Working Through Edits to a Minibinder for a DUF2442 Domain

The target is a bacterial DUF2442 domain-containing protein, and the binder is a 94-residue minibinder. Every structure here, and every gain, loss or tie in binding, is a computed estimate rather than a measurement.

Target sequence: MVEVVEARPLEGLKLWLRFSDGKEGVVDLEGLELPGLLSRLRDPGFFAQVRVDPELEAPVWPGGLDLDPLVLKVASLTYARALGTGLPLPAEASGA

Starting binder sequence: DEEEEEEAFREVLELMLLMQALMTKKFEVEEEPEDEGSIRRKREIERELEERMEELLDLLEEFLRRNGIEVSPGFREEMKEEFYKSRVRRRRRQ

The two are predicted to dock like this:
């Protein structure tokens, strides 16, 4: 299971993340369609209030809004070349 | 082509975010008293989730292939299982 152990808000709706396997990634939400309550993330003051819930091991915002760690892992692949990380999908995603 | 890869990847992300939102809505319907209306709404959400999952898996396999990453025969089923397990673990408790 994909787990986020640390998350930090960056400028421009970017999220720096560390996953439980030690890999790091940056996810950029700017320009994405954010359905439903996720649209609140466009507010910089709200976005900055992210924290990792240690029980869920996911980034959460006030009111119980989260971003799924699997979604974030896939998203971090657009920045994989910046961090030199592979795609850590279940068991078969480790590239050679 | 960077523009084609960026657009395809944005489509993957937006699809996954939509599916996350659908799972949240499904869980909310499950908290309602069961009647014909809520059961039908849950089925409609489940049907849409299945359809979106197949689209997602097609796009992900294509993305991995373009980047030289081998996709195992079990990838689709394991990815599907991982997504649903991830949402169940993060289910809201309201």
């Amino acid at each position: 299971m994909v787990e986020v152990v640390e998350a930090r808000p960056l400028e421009g709706l970017k999220l720096w993340l560390r996953f439980s396997d030690g890999k790091e990634g940056v996810v950029d939400l700017e320009g994405l369609e954010l359905p439903g309550l996720l649209s609140r993330l466009r507010d910089p003051g709200f976005f900055a209030q992210v924290r990792v819930d240690p029980e869920l091991e996911a980034p959460v915002w006030p009111g119980g809004l989260d971003l799924d760690p699997l979604v974030l892992k896939v998203a971090s692949l657009t920045y994989a070349r910046a961090l030199g990380t592979g795609l850590p999908l279940p068991a078969e995603a480790s590239g050679a | 082509d960077e523009e084609e890869e960026e657009e395809a990847f944005r489509e993957v992300l937006e699809l996954m975010l939509l599916m996350q939102a659908l799972m949240t809505k499904k869980f909310e319907v499950e908290e309602e008293p069961e009647d014909e209306g809520s059961i039908r709404r849950k089925r409609e959400i489940e049907r849409e989730l299945e359809e979106r999952m197949e689209e997602l898996l097609d796009l992900l396999e294509e993305f991995l292939r373009r980047n030289g990453i081998e996709v195992s025969p079990g990838f689709r089923e394991e990815m599907k299982e991982e997504f649903y397990k991830s949402r169940v673990r993060r289910r809201r408790r309201q």

The site on the target is part greasy, part acidic. Its helices offer L70, V71, V74, A75 and T78, and nearby loops add L32 and P35. D66 and D68 bring negative charge, and the backbone around L56 and E57 is open to hydrogen bonds. In the starting model, the binder's helix 1 lies along the greasy part, while helix 3 and the tail after it bring arginines to the acidic part. The starting design is the first lead.

1. Is the Q20N, F63V mutant better, worse, or the same as the current lead for binding the target? Much worse, by prediction, so the lead stays. In the lead, Q20 on helix 1 hydrogen-bonds to the backbone of the target's D66 and D68, while F63 on helix 2 has no lasting contact. The mutant's modelled pose is too uncertain to read new contacts. Asparagine is shorter than glutamine, so it may not reach that backbone, but the pair leaves the cause open.

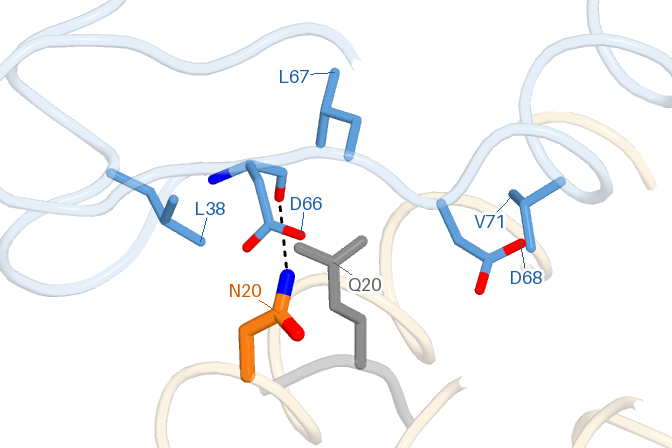
Close-up of Q20N with the target's L38, D66, L67, D68 and V71; the old side chain is gray, the new one orange and the target's residues blue. Throughout, dashed lines are the polar contacts of just the one model drawn; only those that persist from model to model count as bonds in the text.

2. What happens to binding in the M16Q, R89N mutant? It is predicted to drop sharply, and the lead is kept. M16 on helix 1 sits against the target's L70, V71 and V74. R89 on helix 3 pairs with E3 and E57, touches M1 and hydrogen-bonds to the backbone of E55. No reliable pose shows what replaces these. Plausibly, M16Q puts a polar group among greasy residues and R89N gives up a positive charge beside acids; either or both could matter.

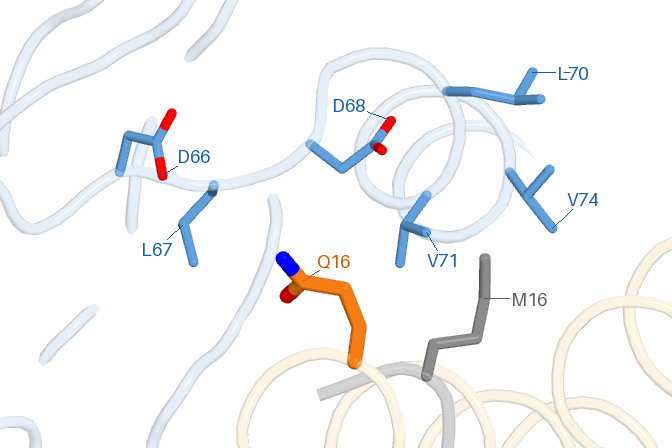
Close-up of M16Q with the target's D66, L67, D68, L70, V71 and V74.

3. What consequence do F83M and R90K have for the binding of the binder to the target? Binding becomes far weaker in the prediction, so neither edit is carried forward. Both positions are on helix 3. M83 still rests on the target's L70, as F83 did. R90 hydrogen-bonds to the backbone of V2, L56 and E57 and touches P69; K90 instead pairs with D66 and bonds to the backbone of G64. Lysine keeps the charge but has fewer groups for hydrogen bonding, which may be part of the loss.

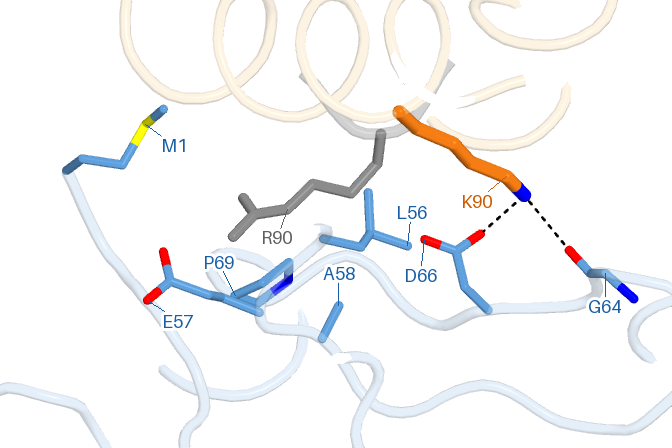
Close-up of R90K with the target's M1, L56, E57, A58, G64, D66 and P69.

4. Do M16Q and R92G make this binder stickier to the target? No, much less sticky, according to the model, and the lead holds. M16 again leaves its greasy neighbors L70, V71 and V74, and R92, in the loop after helix 3, leaves the target's G64. The new pose can't be trusted in detail. Glutamine's polarity suits that greasy patch poorly, and glycine has no side chain to offer, so the two edits can't be told apart.

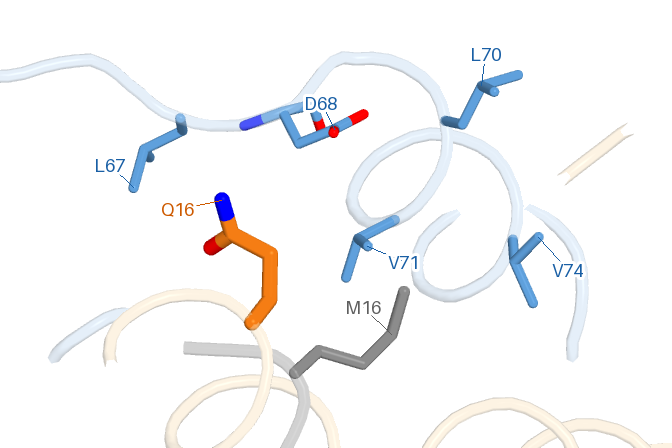
Close-up of M16Q with the target's L67, D68, L70, V71 and V74.

5. Should L18Y and R87H be avoided together? Yes, predicted binding falls a long way, and the lead is unchanged. L18 on helix 1 only grazes the target's P35. R87 on helix 3 forms salt bridges with D66 and D68. The mutant has no dependable pose, but histidine is shorter than arginine and often uncharged, so weakened pairing with the two aspartates is a reasonable suspicion. The larger L18Y side chain may contribute too.

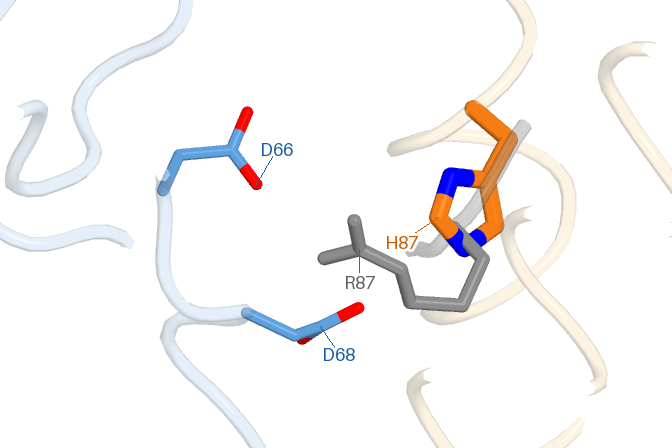
Close-up of R87H with the target's D66 and D68.

6. Indicate whether E82Y with S86H raises, lowers, or preserves binding to the target. It lowers it greatly, in the prediction, and the lead remains. Both residues are on helix 3. E82 hydrogen-bonds to the backbone of the target's M1 and V2, and S86 hydrogen-bonds to D68. Two small or acidic side chains give way to bulky rings, which may not fit in the same space. The modelled pose is too unsure to confirm that, or to say which edit hurts more.

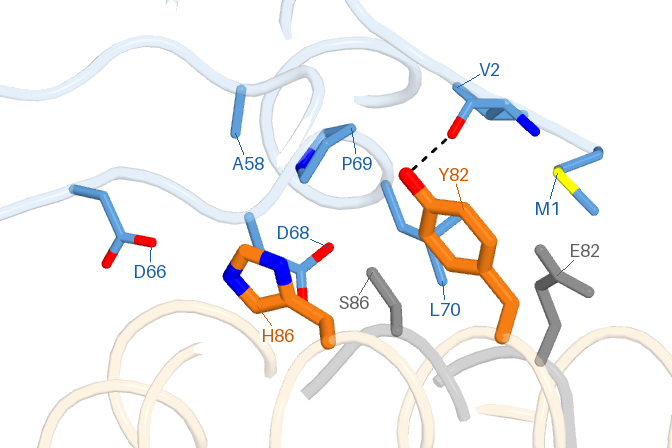
Close-up of E82Y and S86H with the target's M1, V2, A58, D66, D68, P69 and L70.

7. Is the R90N, R92G mutant better, worse, or the same as the current lead for binding the target? Worse, the model suggests, so the lead stands. N90 keeps only a hydrogen bond to the backbone of the target's G64, losing R90's bonds to V2, L56 and E57. G92 has no lasting contact. The binder also shifts, and R10 picks up a salt bridge with D28. Removing two long, positive side chains probably costs more than that returns, though the edits aren't separated.

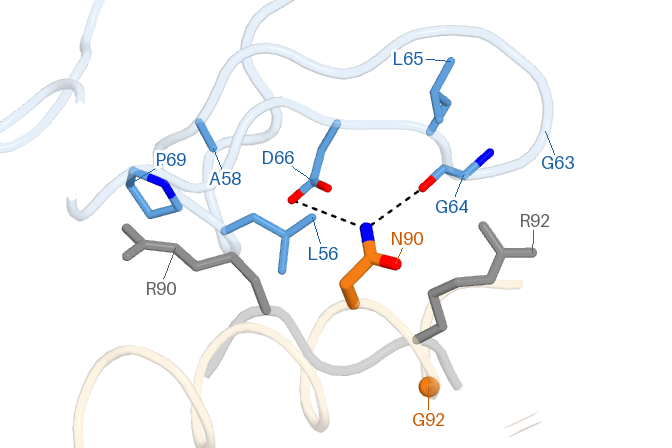
Close-up of R90N and R92G with the target's L56, A58, G63, G64, L65, D66 and P69.

8. What happens to binding in the F9A, N67L mutant? It is predicted to go up, and this mutant becomes the current lead. On helix 1, F9 touches the target's L77 and T78; the smaller A9 touches T78 and Y79. On helix 2, N67 has no steady contact, whereas L67 lies against R81. L17 lets go of P35. Leucine's greasy side chain may pack along the carbon chain of R81, but the gain belongs to the pair.

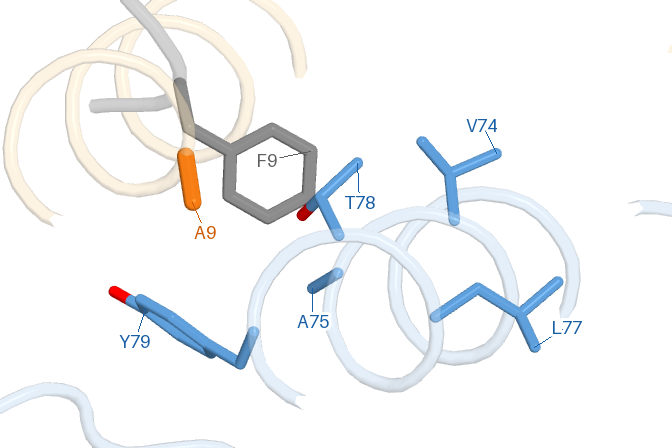
Close-up of F9A with the target's V74, A75, L77, T78 and Y79.

9. What consequence do L64A and R87K have for the binding of the binder to the target? Much weaker binding is expected, and the lead is retained. L64 on helix 2 touches the target's L89, and A64 is too small to hold on to it. K87 keeps its salt bridge with D68 but loses the one with D66. The pose moves, and F83 and R89 give up contacts as well. Lysine's single charged group may serve two aspartates less well than arginine's broader one.

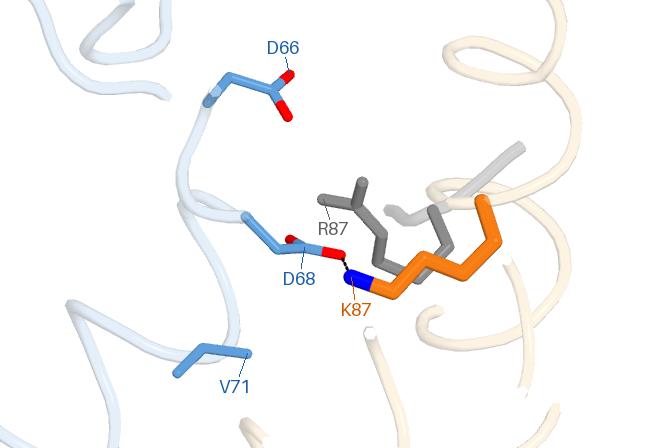
Close-up of R87K with the target's D66, D68 and V71.

10. Do E2D and F63L make this binder stickier to the target? No, far less sticky in the prediction, so both are dropped. E2, near the start of helix 1, barely meets the target's A82, and D2 has no steady contact. F63, which in this lead rests on T78 and R81, becomes a leucine that reaches neither. R87 also loses its salt bridge with D68. The smaller, non-aromatic side chain at 63 may be the larger problem, but E2D isn't cleared.

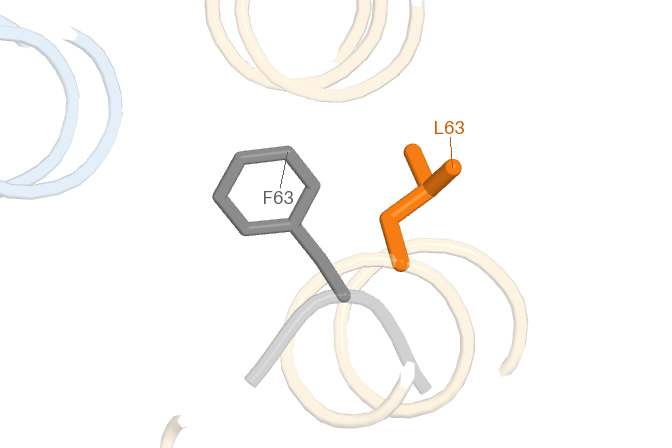
Close-up of F63L, with the old binder laid onto the new pose; no target residue is close enough to be drawn.

11. Should E2M and L13F be avoided? No, the pair is predicted to improve binding, and it is carried forward as the current lead. M2 still only brushes the target, at A82 and L83. On helix 1, L13 touches L32 and A75, while F13 keeps both and adds V27, L29 and V71. The larger aromatic ring probably covers more of this greasy surface. The contacts point to L13F, though no mutant tests it alone.

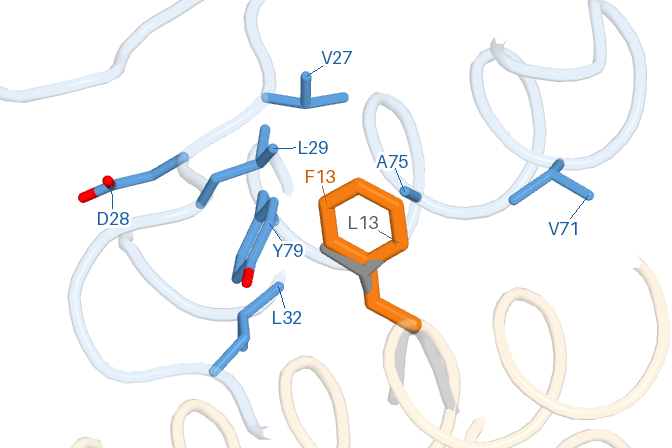
Close-up of L13F with the target's V27, D28, L29, L32, V71, A75 and Y79.

12. Indicate whether R10K with E30K raises, lowers, or preserves binding to the target. It lowers it, by the model's estimate, and the lead is kept. Both positions are on helix 1. K10 stays against the target's L32, as R10 did, and the binder's residue 30 has no steady contact before or after. Elsewhere, A21 leaves P35 and F63 leaves T78 and R81. The contacts at the edited positions don't explain the loss.

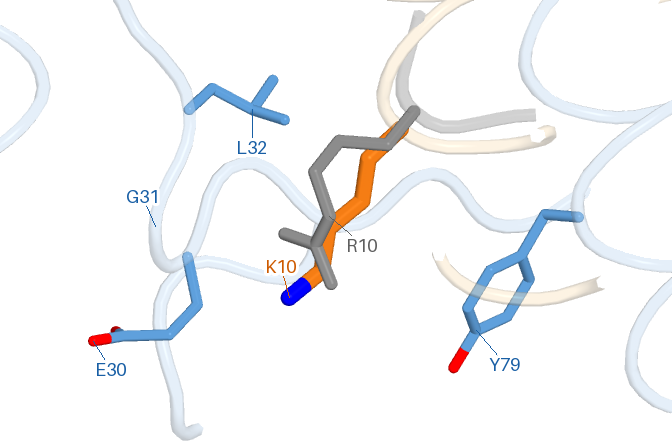
Close-up of R10K with the target's E30, G31, L32 and Y79.

13. Is the R89K, R93M mutant better, worse, or the same as the current lead for binding the target? About the same, as predicted, so the lead isn't replaced. K89 keeps its salt bridge with the target's E57 and its contacts with M1 and L56, but loses the hydrogen bond to the backbone of E55. In the tail, R93 touches nothing steadily, while M93 settles against L56, V60, G64, L65 and D66. Lysine preserves the charge, and the new greasy contact may offset what is lost.

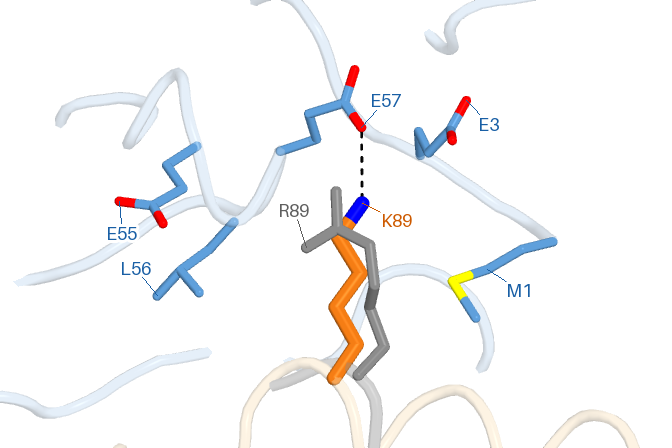
Close-up of R89K with the target's M1, E3, E55, L56 and E57.

14. What happens to binding in the A9I, R90W mutant? It is predicted to fall steeply, and the lead stays. I9 keeps T78 and adds Y79. W90 touches the target's L56 and hydrogen-bonds to D66 and the backbone of G64, but R90's bonds to V2, L56 and E57 are gone. The pose shifts, and R89 comes away from M1. Tryptophan is large and lacks arginine's charge, a likely handicap beside acidic residues, though A9I came along with it.

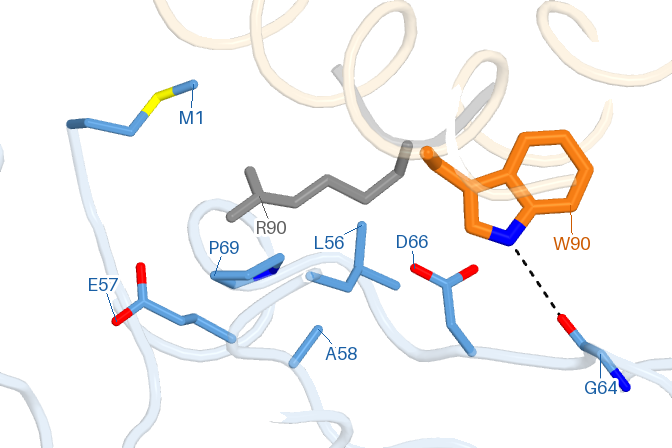
Close-up of R90W with the target's M1, L56, E57, A58, G64, D66 and P69.

15. What consequence do F63Q and R92D have for the binding of the binder to the target? Weaker binding, the prediction says, so the lead is unchanged. Q63 loses F63's contacts with the target's T78 and R81. D92 loses R92's contact with G64, including a hydrogen bond to its backbone. M16, L17 and L18 gain greasy contacts, evidently not enough to compensate. Swapping a positive charge for a negative one near D66 is probably unfavorable, but F63Q may share the blame.

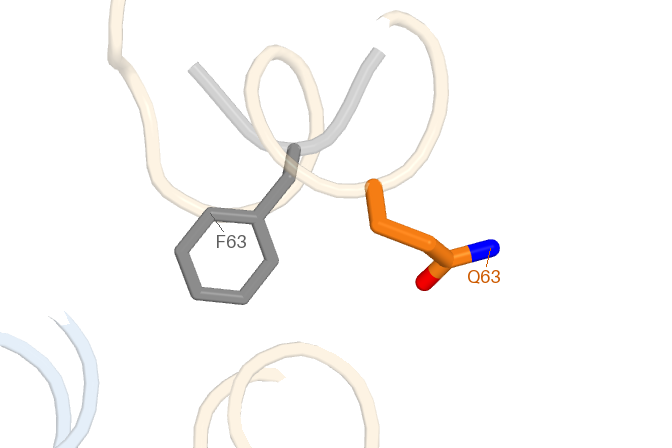
Close-up of F63Q, with the old binder laid onto the new pose; no target residue is close enough to be drawn.

16. Do A9I and E14M make this binder stickier to the target? No, about equally sticky by prediction, and the lead remains. I9 reaches V74 and A75 as well as T78. M14 still rests on the target's L32 and E33, but gives up E14's hydrogen bond to the backbone of E33. Methionine also removes a negative charge that sat close to E33's own, so a loss and a relief may roughly cancel.

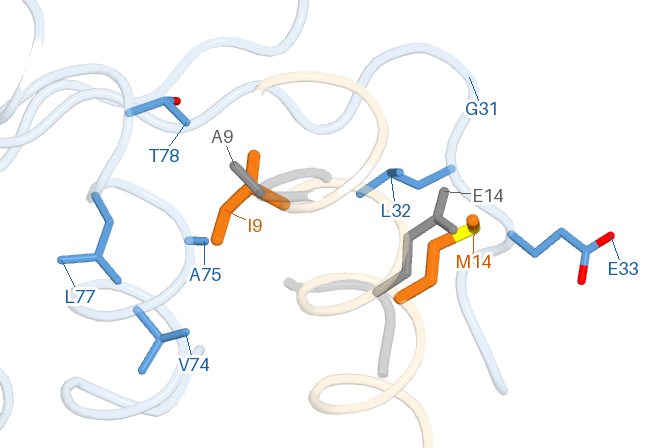
Close-up of A9I and E14M with the target's G31, L32, E33, V74, A75, L77 and T78.

17. Should R89K and R90A be avoided together? Yes, binding is predicted to drop, and the lead is kept. K89 holds its salt bridge with the target's E57 but loses M1 and the backbone of E55. A90 hardly meets the target, where R90 made several hydrogen bonds and touched P69. R89K was close to neutral alongside R93M, so the loss of R90's long, charged side chain is the likelier cause, without being proven.

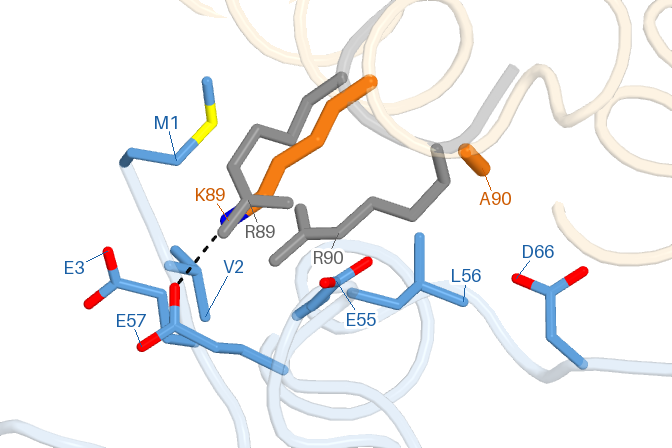
Close-up of R89K and R90A with the target's M1, V2, E3, E55, L56, E57 and D66.

The best design overall is the lead set by the E2M, L13F mutant, which also carries F9A and N67L. Its binding is predicted to be far stronger than the starting design's.

Final binder sequence: DMEEEEEAAREVFELMLLMQALMTKKFEVEEEPEDEGSIRRKREIERELEERMEELLDLLEEFLRRLGIEVSPGFREEMKEEFYKSRVRRRRRQ

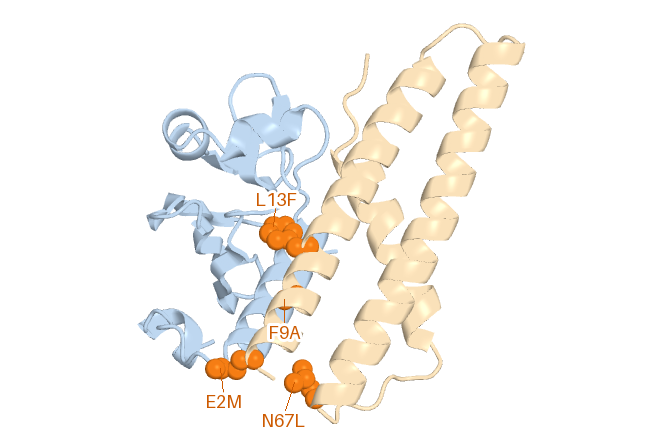
The whole final complex, with the target pale blue, the binder pale orange, and the side chains that differ from the start shown as orange spheres.

What does this target want from a binder? The predictions favor a greasy helix 1 facing L32, V71, V74 and A75. Position 13 seems to suit a large aromatic side chain, and position 16 a nonpolar one, since glutamine there accompanied a large loss twice. Position 9 can be small; isoleucine was tolerated in one pair but not in another. On helix 2, leucine at 67 arrived with a gain, and phenylalanine at 63 looks worth keeping, as valine, leucine and glutamine all came with losses.

Facing the acidic part, the predictions favor arginine at 87 and 90. Lysine failed at both, as did histidine at 87 and asparagine, tryptophan and alanine at 90, always with a second edit present. Position 89 seems to need positive charge more than arginine itself. At 92, glycine and aspartate are best avoided. Q20, E82 and S86 also look worth keeping for their hydrogen bonds, though each was tested only once, in a pair.